Substitutions in a minibinder against the glutaredoxin F10D7.3

The target was F10D7.3, an uncharacterized monothiol glutaredoxin from Caenorhabditis elegans. The site was an exposed strand edge flanked by charged helix and loop residues. All structures and binding effects described here were computed, and none was measured.

Target sequence: MLRILTVVLALVTIATVHAELSKKKEDKTLKDLEDKIVNDVMTHKVMVYSKTYCPWSKRLKAILANYEIDDMKIVELDRSNQTEEMQEILKKYSGRTTVPQLFISGKFVGGHDETKAIEEKGELRPLLEKAHALFTNRVPVPDNGA

Starting binder, 93 residues: SEIYVMAKRIVLPDGREVRLRIELEVNPSPGQERRAERLVREFRDEFRRFRGTLEAYRRLHERALRRLVRAGFITEEQMREYLREFDRQVRAQ

This is the structural model for those sequences.
């Protein structure tokens, strides 16, 4: 009786320690992942979160390709083994888990529809210029008497 | 995977400008992502500072790509495709 109880107690203790170590490791991994996402968003003038097979992600990238963007990074979420974790972290900063997501100078601009609307209004170029994101876009504003 | 846009404007000896925009997909092993990011950032800074001929600029890119191949962050085929695209864009201008 006493030896059986001692063995059971030892097994419970081992399982408890293993569960604590597993949770601590998972928490550190998620923290490291969030730190990477924040760093990418804050240090790249243009940051895009995308999935390779998503038509709306492809269309957003095509809009941006019309600009000579000096500093753009693209993360293909579907190419990661942490896709769902990254999408949940992104929700903290953009309010959504869907792709695409566009960040300019650390600020969420939107997905495809918002970016297209901004482009159609002629507002995307000024936004990129304010962010100093255009490598060779220091072309003077045409002198039209303004 | 992570895609970096490599863009540069280069003035050739005849005064003509060459614009390059090439995407590079980087695929580090788990745990190597920070090392890959640092290496790409170092190359991008080096590319931005570059002064010289287009041929020397191409050699700079080739050297950086070989380092990425040795580190396992891109494949040999990706390096060849990048350099083919580099040459295609130069010839198109």
């Amino acid at each position: 009786m006493l030896r059986i109880l001692t063995v059971v107690l030892a097994l419970v203790t081992i399982a408890t320690v293993h569960a604590e170590l597993s949770k601590k490791k998972e928490d550190k991994t998620l923290k490291d992942l969030e730190d990477k996402i924040v760093n990418d968003v804050m240090t790249h003038k243009v940051m895009v979160y995308s999935k390779t097979y998503c038509p709306w992600s492809k269309r957003l990238k095509a809009i941006l390709a019309n600009y000579e963007i000096d500093d753009m990074k693209i993360v293909e979420l579907d190419r990661s083994n942490q896709t769902e974790e990254m999408q949940e972290i992104l929700k903290k900063y953009s309010g959504r888990t869907t792709v695409p997501q566009l960040f300019i100078s650390g600020k969420f601009v939107g997905g495809h529809d918002e970016t297209k609307a901004i482009e159609e209004k002629g507002e995307l170029r000024p936004l990129l210029e304010k962010a100093h994101a255009l490598f060779t876009n220091r072309v003077p504003v045409p002198d039209n008497g303004a | 995977s992570e895609i970096y846009v490599m863009a540069k404007r280069i003035v050739l000896p005849d005064g003509r400008e060459v614009r390059l925009r090439i995407e590079l997909e980087v695929n580090p092993s788990p745990g190597q992502e920070r090392r890959a990011e640092r290496l790409v950032r170092e190359f991008r800074d080096e590319f931005r500072r570059f002064r010289g001929t287009l041929e020397a600029y191409r050699r700079l890119h080739e050297r950086a790509l070989r380092r990425l191949v040795r580190a396992g962050f891109i494949t040999e085929e990706q390096m060849r495709e990048y350099l083919r695209e580099f040459d295609r864009q130069v010839r198109a201008q």

The binder's first strand lay along the target's, with binder I3 hydrogen bonded to target I74 through their backbones and binder V5 resting against target M72. Binder E2, Y4 and E37 surrounded target K73, while binder R44 and R48 formed salt bridges with target D71 and D70, respectively. All substitutions below were in the binder.

Trial 1 made E37→D and F47→M in the first helix, and scored far above the start. Like the glutamate, D37 hydrogen bonded to target H44 and paired with target K73, close to the like charge of target D40. It also packed against the histidine, and binder E33 now touched target K36. Position 47 had no lasting target contact in either form. A shorter acid may fit this spot more snugly, though the substitutions were not separated. Both were carried into the running best.

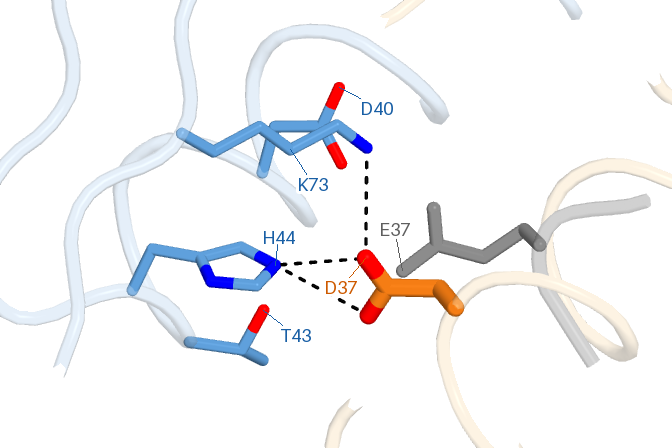
E37→D beside target D40, T43, H44 and K73, with the old side chain in gray, the new one in orange and target residues in blue. In every panel, a dashed line is a polar contact in that particular model; some don't hold up in repeat predictions, and the text doesn't count them.

Trial 2 combined S1→W at the N-terminus with V11→L in the first strand, and scored about level with the running best. Where serine had only grazed the target, tryptophan made a backbone hydrogen bond to target E76 and lay against target R79. Position 11 traded target V141 for P142. Binder R44 lost contacts with target D70 and D71, which may have offset the gains. Neither substitution was kept.

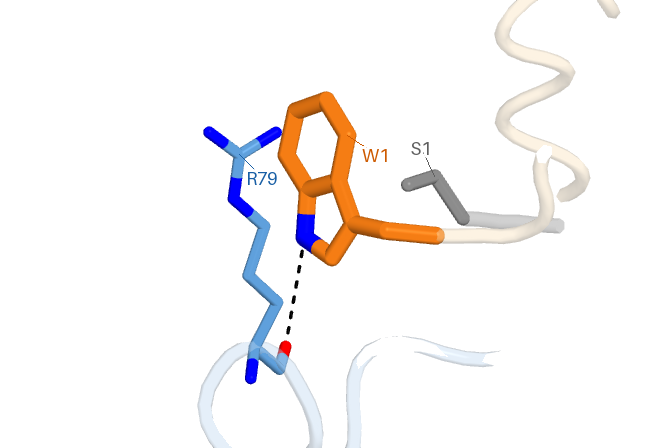
S1→W shown with target R79.

In trial 3, V11→R and the loop substitution T53→S were predicted to stabilize the complex. Arginine gave up the valine's contact with target V141, and position 53 had no steady partner on the target before or after. Binder I3 gained packing against target E76, but the contacts offered little explanation. This design became the running best.

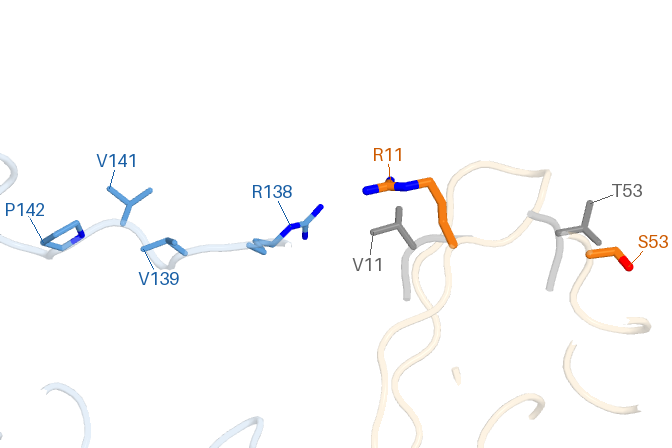
V11→R and T53→S, with target R138, V139, V141 and P142.

Trial 4, V5→F in the first strand with R44→L in the first helix, scored below the running best. Phenylalanine kept the valine's contacts with target M72, reached target I74 and added a backbone bond to target D71. Leucine, however, could replace neither the arginine's salt bridge to target D71 nor its hydrogen bonds to the backbone of target D70 and M72. Those polar losses may have outweighed the added packing.

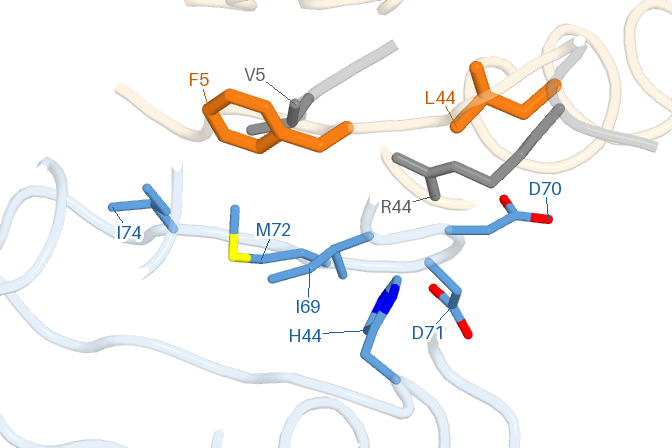
V5→F and R44→L among target H44, I69, D70, D71, M72 and I74.

Trial 5 put Y4→G and A7→W into the first strand and was predicted to destabilize the complex greatly. Binder Y4 had lain against target H44 and K73, hydrogen bonding to the lysine, and binder A7 had touched target F135. The variant could not be placed reliably on the target, so its contacts were unknown. Glycine removes the ring and favors strands poorly, while tryptophan needs far more room than alanine, so either could have been responsible.

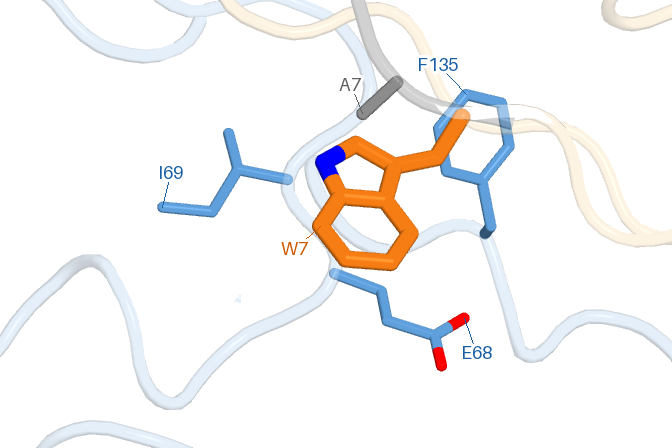
A7→W near target E68, I69 and F135.

Trial 6 introduced K8→W in the first strand along with R44→W, leaving predicted stability essentially unchanged. W8 retained the lysine's contact with target F135 and added target R138. W44 lost the arginine's salt bridge and hydrogen bonds, only brushing target D70 and D71. New packing along the binder's strand may have compensated. The running best stayed as it was.

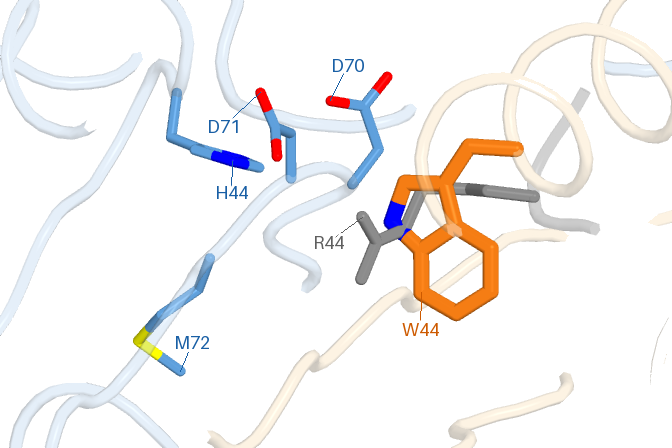
R44→W with target H44, D70, D71 and M72.

With R9→Y in the first strand and R48→Y in the first helix, trial 7 scored on a par with the running best. The arginines' salt bridges to target E68 and D70 disappeared. Instead, Y9 leaned on target F135 and P140, and Y48 packed against and hydrogen bonded to target R138. The binder shifted on the target, apparently exchanging one set of interactions for a comparable one, and the pair was not carried forward.

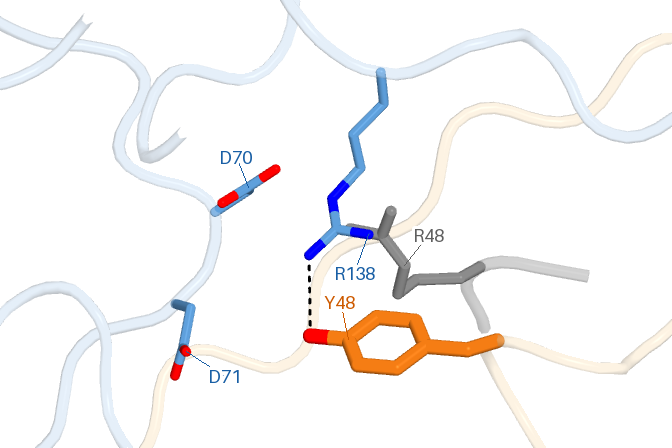
R48→Y beside target D70, D71 and R138.

Trial 8 paired I3→V with the reversion D37→E and scored far below the running best. Valine held the backbone bond to target I74 but, being smaller, no longer reached target E76. E37 kept the aspartate's polar partners, while binder Y4 lost its packing against target H44 and binder R44 loosened on target D71 and M72. The longer acid may have disturbed its neighbors, adding to the loss at position 3.

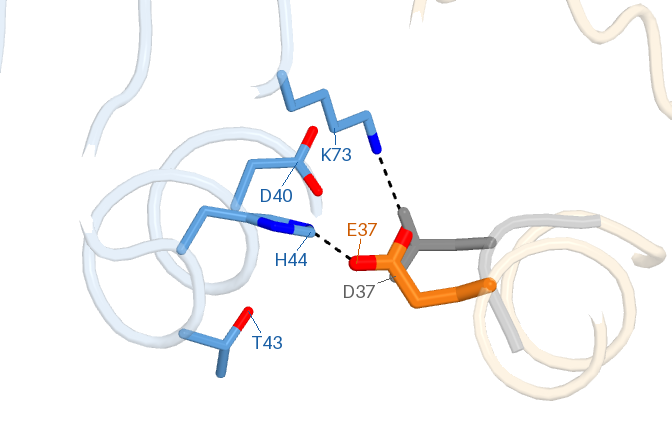
D37→E with target D40, T43, H44 and K73.

In trial 9, V5→E and R9→K were predicted to destabilize the complex severely. Lysine preserved the salt bridge to target E68. Glutamate still touched target M72 but lost the backbone hydrogen bond to it, and binder I3 stopped packing against target I74. A charge beside methionine, with weakened strand pairing, seemed the likelier cause.

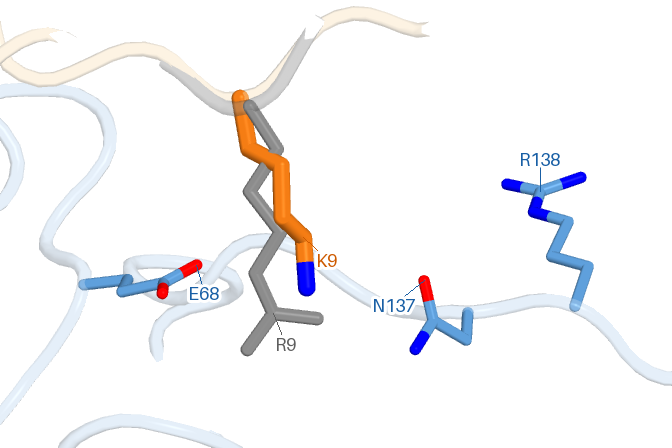
R9→K near target E68, N137 and R138.

Trial 10 restored two starting residues through D37→E and S53→T, and scored below the running best. Contacts at both positions were unchanged, but binder R44 lost its packing and salt bridge with target D71. The cost may therefore have been indirect, and new hydrogen bonds from binder R9 to target N137 did not make up for it.

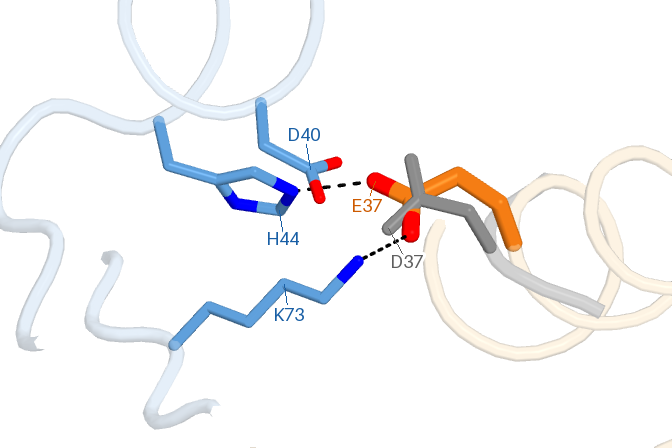
D37→E alongside target D40, H44 and K73.

Trial 11 made R9→Y together with E33→Q in the first helix, a pair predicted to destabilize the complex. Tyrosine replaced the salt bridge to target E68 with packing against target E68, F135 and R138. Glutamine still touched target K36 but offered that lysine no opposite charge. Since R9→Y had been tolerated in trial 7, the lost charge at position 33 was a reasonable suspect, although the tyrosine's accompanying substitution there could have masked a cost.

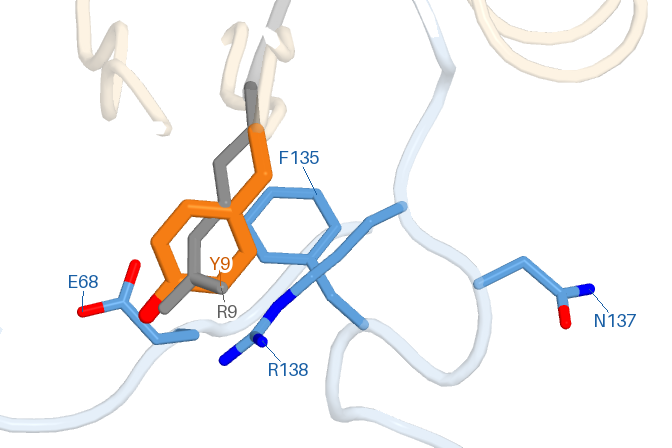
R9→Y among target E68, F135, N137 and R138.

Trial 12, carrying I3→Y and R44→Q, scored far below the running best. Tyrosine kept the isoleucine's contacts and added hydrogen bonds to target K61 and E76. The neutral glutamine hardly reached target D71, and binder R48 also lost its salt bridge to target D70. Extra hydrogen bonds at one end of the site apparently could not pay for releasing the acidic pair at the other.

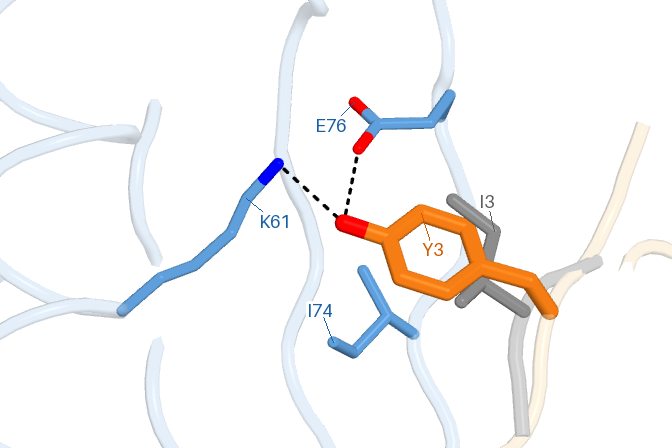
I3→Y with target K61, I74 and E76.

In trial 13, D45→E in the first helix and H61→F in the second scored above the running best. Neither position made steady contact with the target, before or after. Elsewhere, binder E2, A7 and R9 gained packing against target V75, E68 and F135, respectively, while some other contacts lapsed. Glutamate favors helices more than aspartate does, and phenylalanine might improve internal packing, so the benefit may have come through the binder's own fold. Both joined the running best.

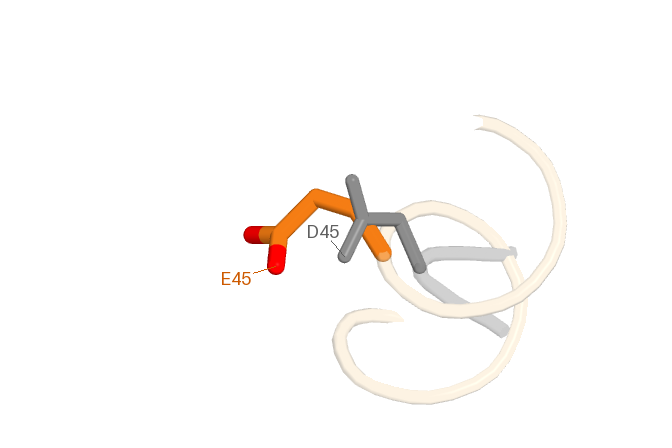
D45→E, with no target residue near enough to be drawn.

Trial 14 combined K8→F with D37→E and was predicted to destabilize the complex. Phenylalanine touched target F135 as lysine had, and E37 retained its links to target H44 and K73. Binder R41 lost contact with that histidine, among other small exchanges. The contacts gave no clear cause, but the result matched the earlier returns to glutamate.

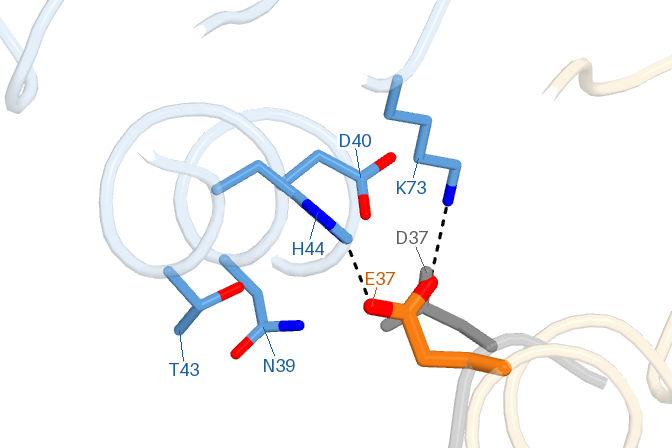
D37→E amid target N39, D40, T43, H44 and K73.

With V5→W and A7→R, trial 15 scored far below the running best. Tryptophan kept the backbone bond to target M72 and spread onto target K61, L64, A65 and I74. Arginine stayed against target E68 but exchanged target D70 for F135, and binder K8 came near the like charge of target R138. Crowding along the strand or charge repulsion may have outweighed the broader contact.

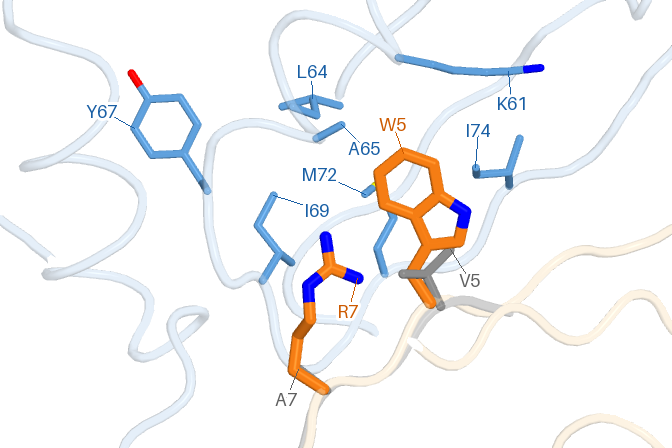
V5→W and A7→R with target K61, L64, A65, Y67, I69, M72 and I74.

The best design overall came from trial 13 and carried E37→D, F47→M, V11→R, T53→S, D45→E and H61→F. It scored far above the start, and its interface was predicted with confidence.

Final binder: SEIYVMAKRIRLPDGREVRLRIELEVNPSPGQERRADRLVREFREEMRRFRGSLEAYRRLFERALRRLVRAGFITEEQMREYLREFDRQVRAQ

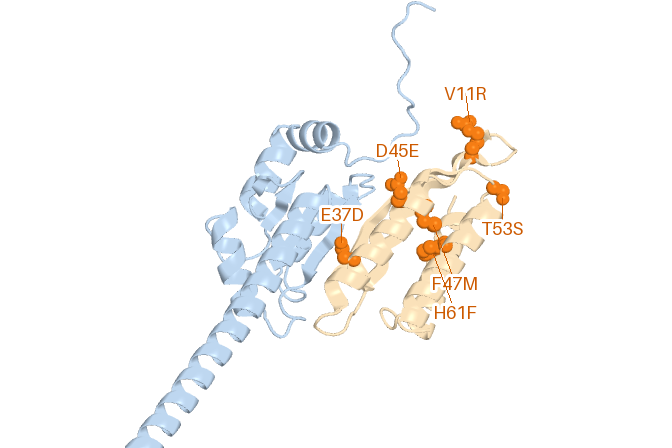
The whole final complex, with the target in pale blue, the binder in pale orange and side chains that differ from the start as orange spheres.

Against this target, the predictions favored a binder strand whose positions 1, 3 and 5 paired with the backbone of target E76, I74 and M72. The preferred side chains were isoleucine at 3, tyrosine at 4 against target H44 and K73, a compact valine at 5 and a small alanine at 7. Around that strand they favored complementary charges: binder E2 and E33 near target K36, binder E2 and D37 at target K73, binder R9 at target E68 and binder R44 at target D71. The short acid at 37 was consistently associated with better outcomes, and the other retained substitutions all lay at positions without steady target contact in the final design.

The predictions argued against bulk or charge at binder positions 5 and 7, glycine at 4, resizing position 3, lengthening D37 and neutralizing E33 or R44, although the loss of R44 was tolerated once. Because substitutions came in pairs, these were patterns and not isolated effects. Adding aromatic contacts at the interface never by itself signaled a gain in predicted stability.